# Fitting a minibinder to an archaeal TrmB-domain protein

How does a small protein grip a surface where tyrosine rings lie among arginines and other polar groups? Rings invite nonpolar contact, while charged groups give up their water reluctantly unless a partner replaces it. This is the problem posed by our target, an archaeal transcription regulator TrmB N-terminal domain-containing protein.

Target sequence: MSPQKPISSISTCKDIVQCAFSLNDFEVEVFRSAFKQGPMRADELADLMGVERSKVYRALQKLLSCGMCIRETRSLEKGGYYHVYSTIDRDVLRSKIERCIGEWNERMRDAMARFDERSANDIV

Starting binder, 83 residues: GPMREFKRLEDEALKVADQAGPMPEHDRAFEKVKRAAERHVDDPEARRMIERIERLIKNGEVNEVELALLILELIDEAKRVLQ

The two are predicted to dock like this:
């Protein structure tokens, strides 16, 4: 199992909606907090939220795998590197989800129309 | 005690991950957790986790993020057994 998927590997609306529905309440709160704060390190975000660092780190990796946040690697002044996490824009995420729901709705309507057509023919 | 040691090792593993540590630093963090588990935790699941992680490292089948998450899972199992 790969715990992290690049944003480019979430290529279908189904993947985005399935991943969004798989988030528990804590993971949603991490997303909301990260959105409010902007780019931030995982340990900084955990400190701000008053929660365990490992829980926030895991939530961020799940959000990364969903394509809901982005990880950047930045340089320290003394040398070395660190990761900074930021979220995609909430309106962009909302639009993606709404588009995906619309596509699923169309598929459901098409399936029901085929069922209704088939049933009407059987009755007549 | 052993619970405090695993909490310290968890902080160390997270620091390596947060600082974009390269694979050798993650390997060292894993080895510390492995040794602590061998000393303090008699648990078949922890042994299976260690064997799986060792296999993935040997075969080059794990990246830094994946290894960090596996280390955290092993620490969680050790804490579960110790509480």
């Amino acid at each position: 199992m790969s715990p992290q998927k690049p944003i480019s590997s979430i290529s279908t609306c189904k993947d985005i909606v399935q991943c969004a529905f798989s988030l528990n309440d804590f993971e949603v709160e991490v997303f909301r907090s990260a959105f409010k704060q902007g780019p931030m390190r995982a340990d900084e975000l955990a400190d701000l939220m008053g929660v365990e660092r490992s829980k926030v780190y895991r939530a961020l990796q799940k959000l990364l795998s969903c394509g809901m946040c982005i990880r950047e690697t930045r340089s320290l002044e003394k040398g070395g590197y660190y990761h900074v996490y930021s979220t995609i824009d909430r309106d962009v995420l909302r639009s993606k989800i709404e588009r995906c729901i619309g596509e699923w709705n169309e598929r459901m309507r098409d399936a029901m129309a085929r069922f209704d057509e088939r049933s009407a023919n059987d009755i007549v | 005690g052993p619970m405090r040691e695993f909490k310290r090792l968890e902080d160390e593993a997270l620091k390596v991950a947060d600082q974009a540590g390269p694979m050798p630093e993650h390997d060292r963090a894993f080895e510390k957790v492995k040794r602590a588990a061998e000393r303090h935790v008699d648990d078949p699941e922890a042994r299976r986790m260690i064997e799986r992680i060792e296999r993935l490292i040997k075969n080059g089948e794990v990246n830094e993020v994946e290894l960090a998450l596996l280390i955290l899972e092993l620490i969680d199992e050790a804490k579960r057994v110790l509480q």

Every structure and outcome here is computed, and no binding has been measured. Each step makes one substitution in the running best, which is initially the starting binder.

## Step 1: Ala20Asp

Q: Ala20, in a binder loop, rests against target Tyr81, Tyr82 and His83. Does Ala20Asp cost us any binding?

A: Yes, predicted binding falls, and the binder has no reliable placement. Pressing a carboxylate against these rings probably strips away its water without compensation.

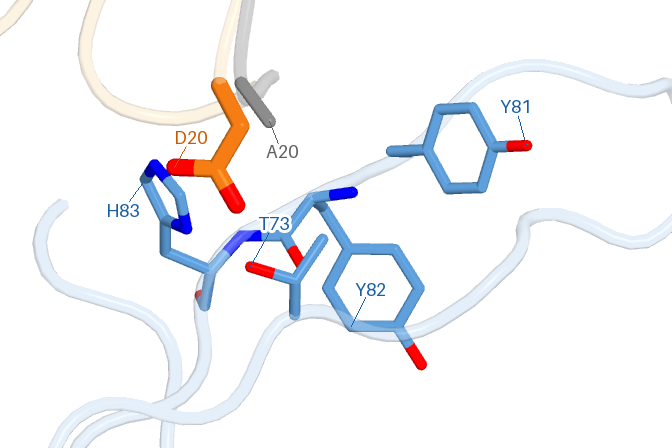
Ala20Asp laid onto the earlier design's pose, with the old side chain gray, the new one orange, and target Thr73, Tyr81, Tyr82 and His83 blue. Here and below, any dashes link polar atoms that lie close in one sampled model; the description keeps to bonds found in a majority of the models.

## Step 2: Leu69Asp

Q: Leu69, on binder helix 4, lies against target Tyr57, Arg58 and Gln61. How would you characterise the effect of Leu69Asp?

A: Unfavourable: modelled binding suffers, and the bound arrangement becomes uncertain. A negative charge near Arg58 apparently cannot replace leucine's nonpolar surface.

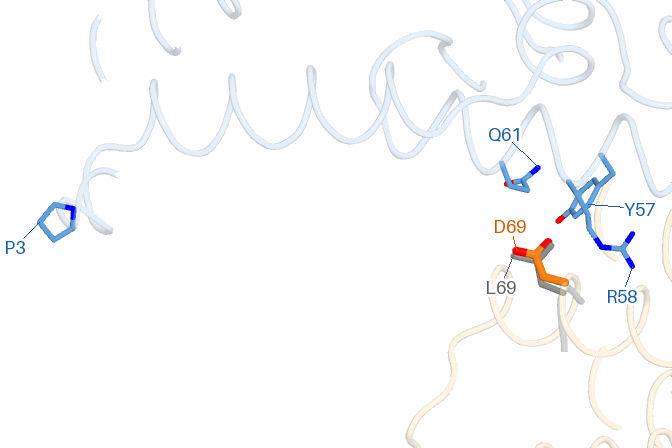
Leu69Asp with target Pro3, Tyr57, Arg58 and Gln61.

## Step 3: Leu72Tyr

Q: Leu72, on binder helix 4, contacts target Tyr57 and Arg58, and its backbone hydrogen-bonds to that arginine. Which way does Leu72Tyr shift affinity?

A: Downward; predicted affinity drops sharply. No convincing complex emerges, perhaps because the rigid ring is too large for the space leucine fills.

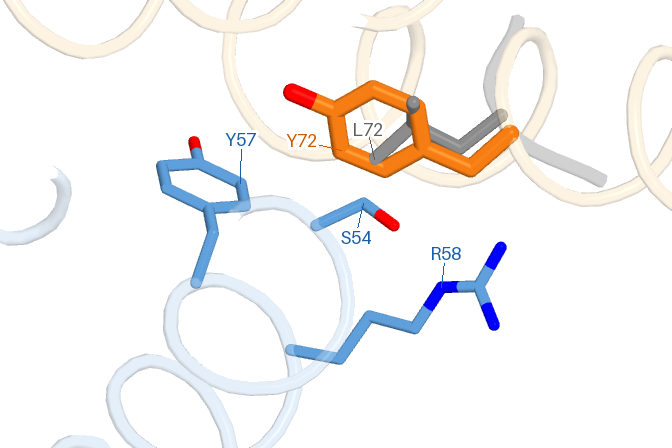
Leu72Tyr with target Ser54, Tyr57 and Arg58.

## Step 4: Ala20Gln

Q: The binder's loop residue Ala20 still meets target Tyr81, Tyr82 and His83. Does Ala20Gln retain, exceed or fall short of the running best's binding?

A: It falls short in the prediction, with no dependable docking. Glutamine is neutral, so size or polarity may be the difficulty it shares with aspartate.

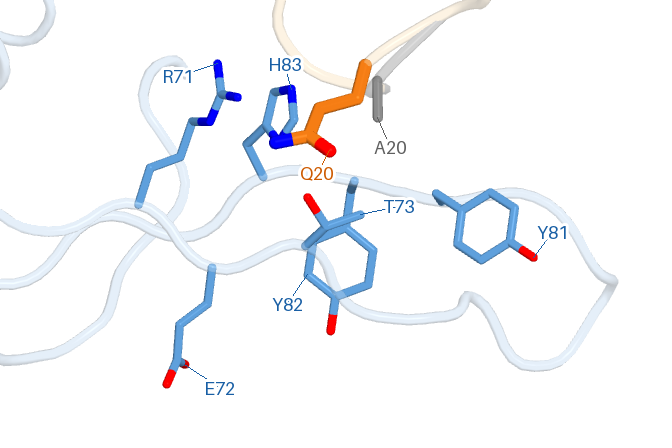
Ala20Gln laid onto the earlier design's pose, with target residues including Thr73, Tyr81, Tyr82 and His83.

## Step 5: Glu73Ile

Q: Glu73, on binder helix 4, only grazes target Arg58. Does Glu73Ile reduce affinity?

A: Yes, computed affinity falls greatly, and the binder's position is unresolved. Losing an acid near the arginine may hurt, as may placing a branched nonpolar group there.

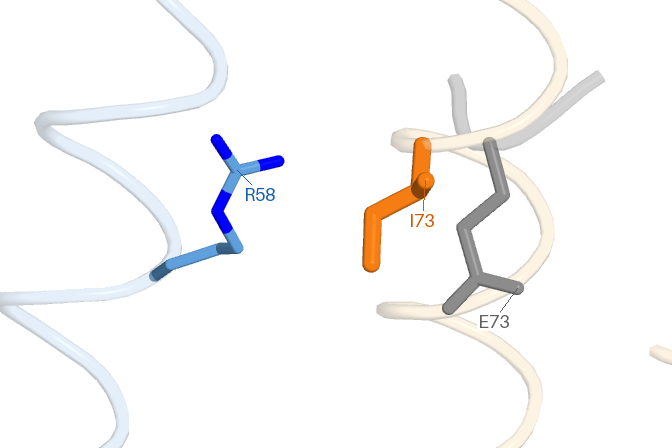
Glu73Ile with target Arg58.

## Step 6: Glu73Ala

Q: Glu73Ala trims the same binder glutamate, at the fringe of target Arg58, to a methyl group. Does this cost any binding?

A: Yes, predicted binding weakens, though less than with isoleucine, and placement is again unreliable. Alanine suits helices and adds no bulk, which points to the missing charge as a cause.

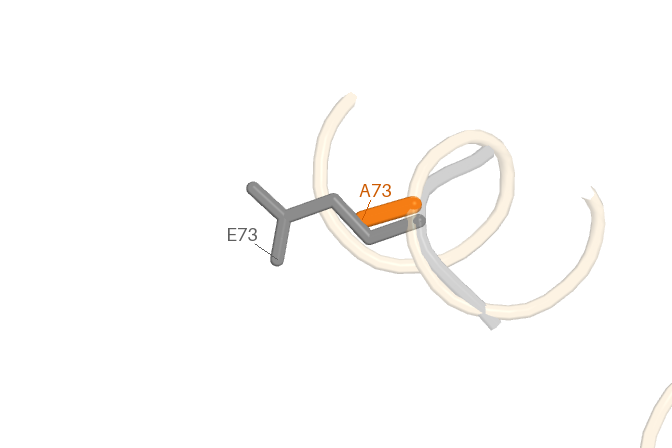
Glu73Ala, with no target residue close enough to draw.

## Step 7: Glu73Asp

Q: Glu73Asp shortens the binder side chain that brushes target Arg58 by one methylene. What is its effect on binding?

A: Strongly favourable: predicted binding improves greatly, and this variant becomes the running best. Asp73 forms a salt bridge with Arg58. The shorter, less flexible acid probably holds its charge where the arginine can use it.

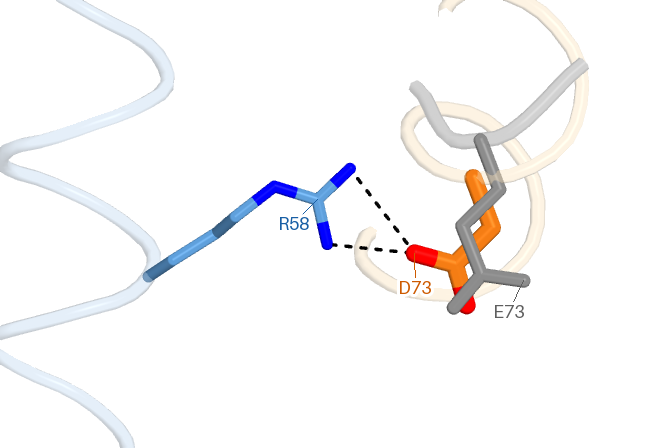
Glu73Asp with target Arg58.

## Step 8: Leu69Val

Q: Binder Leu69 spans target Tyr57, Arg58 and Gln61. In which direction does Leu69Val move affinity?

A: Downward; affinity is expected to drop steeply, and no trustworthy bound structure results. Being nonpolar seems insufficient here: valine has less reach than leucine and is less comfortable in a helix.

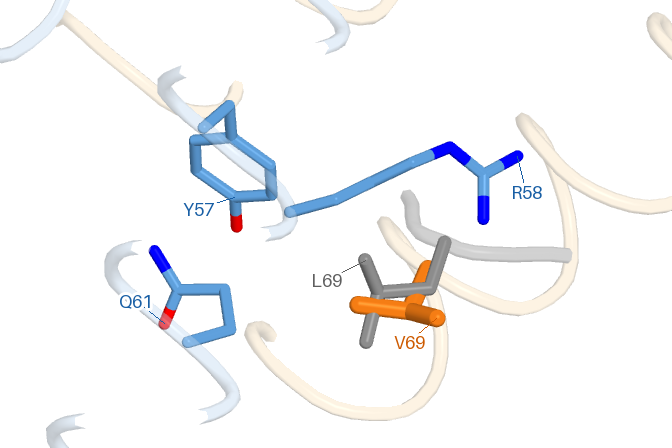
Leu69Val with target Tyr57, Arg58 and Gln61.

## Step 9: Leu72Ser

Q: Binder Leu72 now sits against target Ser54 and Tyr57, keeping its backbone hydrogen bond to Arg58. Does Leu72Ser match, exceed or fall short of the running best?

A: It falls far short in predicted binding, with no settled placement. Serine likely leaves a hollow beside Tyr57. Together with the tyrosine result, this suggests a space suited to a medium-sized aliphatic group.

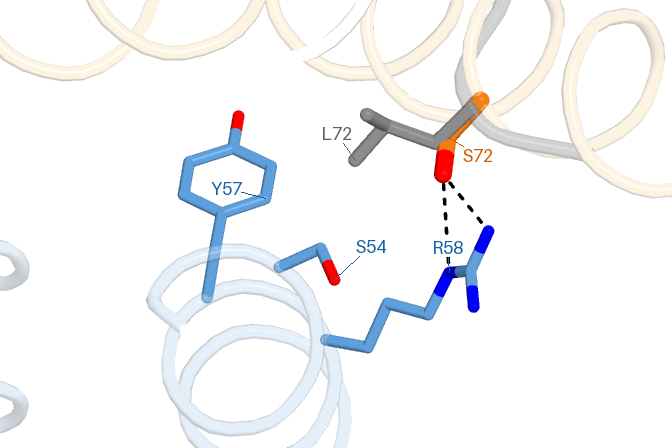
Leu72Ser with target Ser54, Tyr57 and Arg58.

## Step 10: Asp18Glu

Q: Asp18, on binder helix 1, shares a backbone-to-backbone hydrogen bond with target His83 and lies near the like charge of target Asp43. Does Asp18Glu reduce affinity?

A: No, it raises predicted affinity and joins Asp73 in the running best. Glu18 keeps the backbone bond and leans on target Tyr57. Its extra methylene plausibly adds packing and gives the carboxylate more freedom around Asp43.

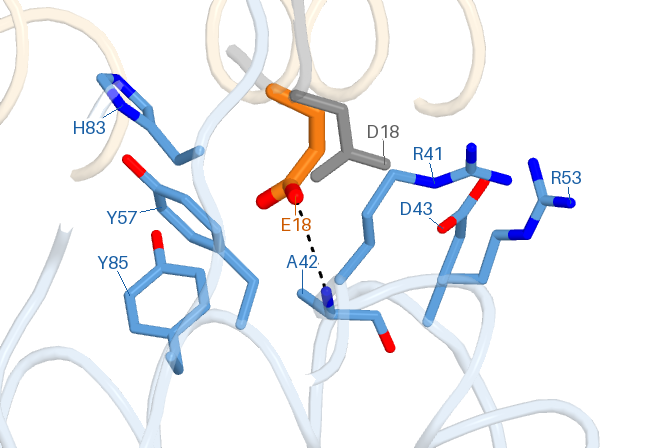
Asp18Glu with target residues including Asp43, Arg53, Tyr57 and His83.

## Step 11: Val65Leu

Q: Val65, on binder helix 4, touches target Gln61. Does Val65Leu cost us anything?

A: Yes, a great deal of predicted binding. Leu65 still touches Gln61, and binder Glu10 gains a hydrogen bond to target Ser54, so the contacts do not explain the loss.

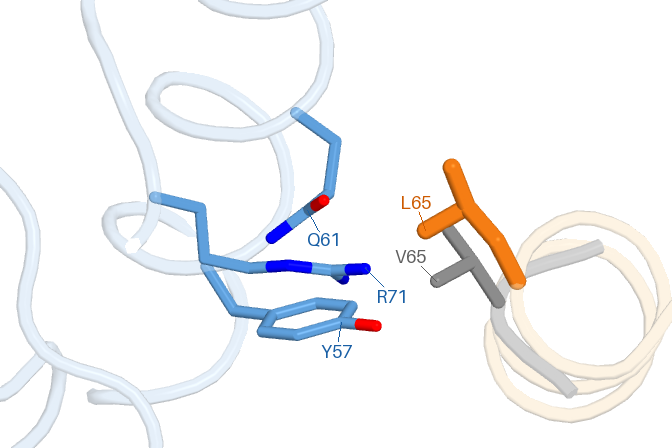
Val65Leu with target Tyr57, Gln61 and Arg71.

## Step 12: Arg4Ser

Q: Arg4, on binder helix 1, has no lasting contact with the target. How would you characterise Arg4Ser?

A: Neutral: modelled binding is essentially unaltered. Serine finds no steady partner either, as expected away from the interface. The running best keeps Arg4.

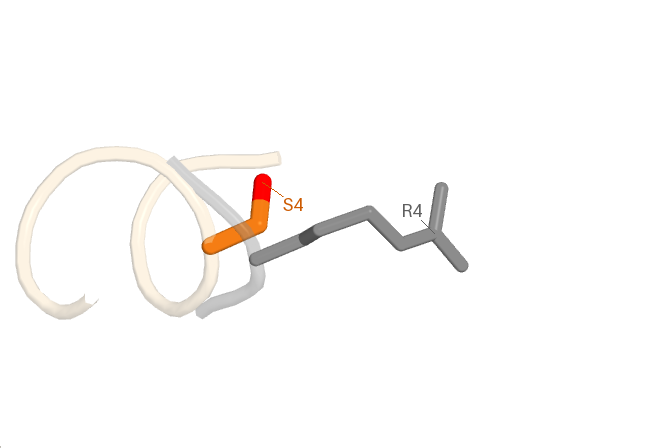
Arg4Ser, with no target residue close enough to draw.

## Step 13: Gln19Met

Q: Gln19, on binder helix 1, skims target Tyr81 and Tyr82. Which way does Gln19Met shift affinity?

A: Neither way; predicted affinity is about the same, and Gln19 stays. Methionine brushes those rings and target Leu76, probably too lightly to bury much surface.

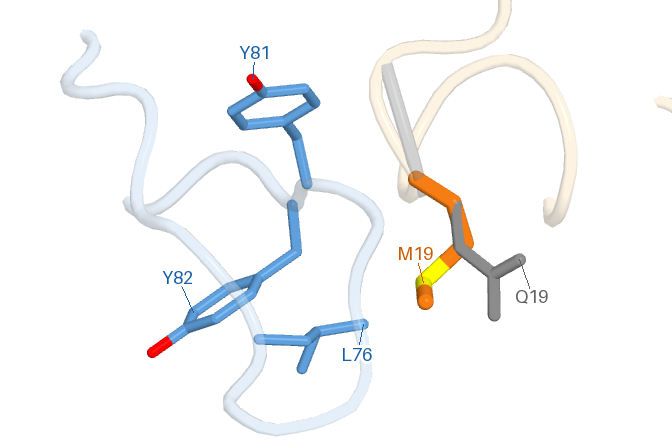
Gln19Met with target Leu76, Tyr81 and Tyr82.

## Step 14: Glu18Lys

Q: Binder Glu18 rests on target Tyr57 and bonds through its backbone to target His83. Does Glu18Lys retain, exceed or fall short of the running best's binding?

A: It is predicted to fall far short, and the complex becomes ill-defined. Although target Asp43 might welcome a positive charge, target Arg53 is also close and may repel it.

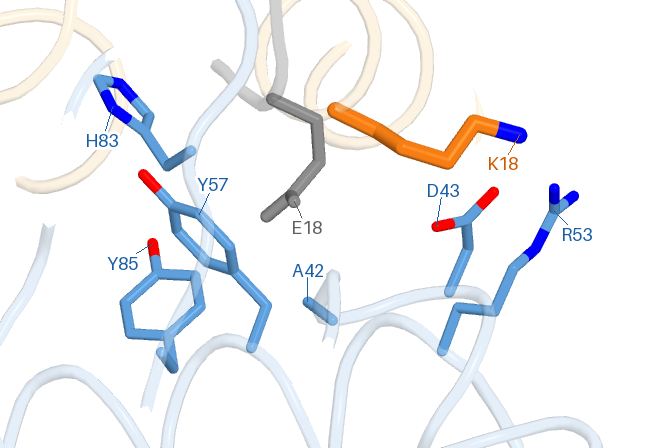
Glu18Lys with target residues including Asp43, Arg53, Tyr57 and His83.

## Step 15: Ala20Leu

Q: In the binder loop, Ala20 now contacts target Tyr81 and His83. Does Ala20Leu reduce affinity?

A: Yes, computed affinity drops heavily. Leu20 keeps His83 but trades Tyr81 for target Thr73, while binder Glu10 gains a hydrogen bond to target Ser54. Charged, polar and nonpolar replacements all trail alanine, so size is the likeliest constraint.

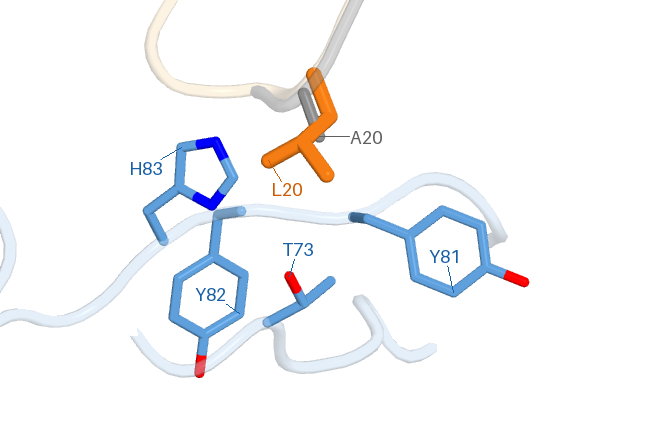
Ala20Leu with target Thr73, Tyr81, Tyr82 and His83.

## Step 16: Leu69Gln

Q: Binder Leu69 lies across target Tyr57, Arg58 and Gln61. Does Leu69Gln carry a cost in binding?

A: Yes, the predicted cost is large. Gln69 keeps only Gln61, with which binder Val65 loses contact, although binder Glu10 gains a hydrogen bond to target Ser54. Like aspartate and valine, glutamine seems to lack leucine's combination of reach and nonpolar surface.

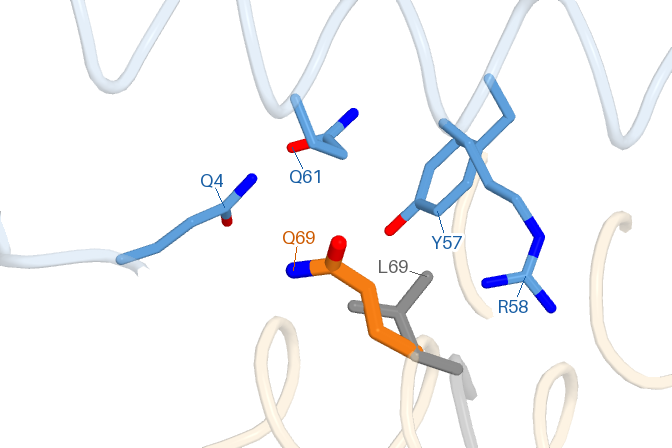
Leu69Gln with target Gln4, Tyr57, Arg58 and Gln61.

## Step 17: Lys15Asp

Q: Lys15, on binder helix 1, makes no persistent target contact. What is the effect of Lys15Asp?

A: Favourable: predicted binding improves, and the substitution enters the running best. Asp15 forms a salt bridge with target Arg53. Reversing the charge probably replaces a repulsion with an attraction.

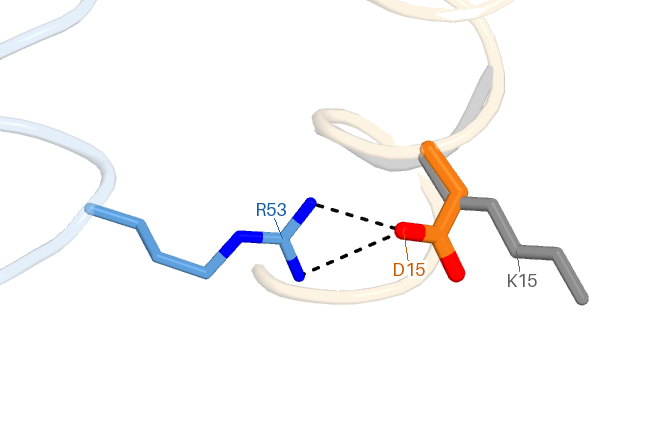
Lys15Asp with target Arg53.

## Step 18: Asp15Asn

Q: Binder Asp15 pairs its charge with target Arg53. In which direction does Asp15Asn shift affinity?

A: Neither; expected affinity is about unchanged, and the running best keeps Asp15. Asn15 hydrogen-bonds to Arg53, which suggests that the earlier gain comes from removing lysine or supplying a polar partner, with no strict need for a negative charge.

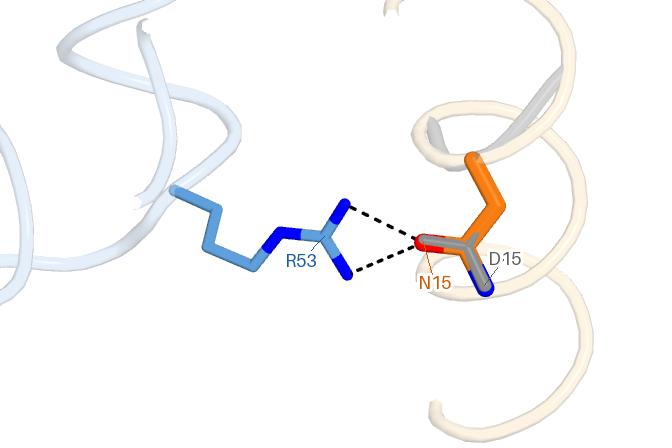
Asp15Asn with target Arg53.

## The resulting design

The overall best carries Lys15Asp, Asp18Glu and Glu73Asp. Its interface is modelled with confidence, and its predicted binding far exceeds that of the start.

Final sequence: GPMREFKRLEDEALDVAEQAGPMPEHDRAFEKVKRAAERHVDDPEARRMIERIERLIKNGEVNEVELALLILDLIDEAKRVLQ

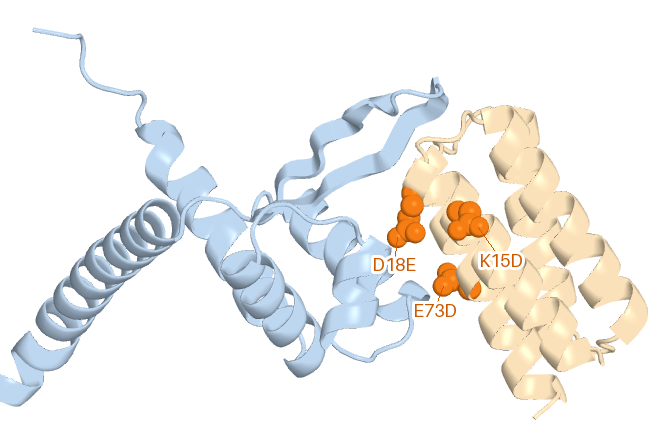
The whole final complex, with the target pale blue, the binder pale orange, and side chains that differ from the start as orange spheres.

## What this target wants from a binder

The predictions favour a nonpolar centre on target Tyr57, supplied by binder Leu14, Ala17, Ala68, Leu69 and Leu72. At binder positions 69 and 72, leucine outperforms every alternative tried.

Around that centre, they favour acids facing the target's arginines. Binder Asp73 and Asp76 pair with target Arg58, and the shorter acid is strongly preferred at 73. Binder Asp11, Asp15 and Glu18 pair with target Arg53 in the final model, though asparagine serves about equally at 15. Glu18 also hydrogen-bonds to the backbones of target Asp43 and His83, despite lying near Asp43's negative charge.

On the binder, the predictions argue against enlarging Ala20, putting leucine in place of Val65, removing the acid at 73, or placing lysine at 15 or 18. Positions 4 and 19 appear indifferent to the substitutions tried.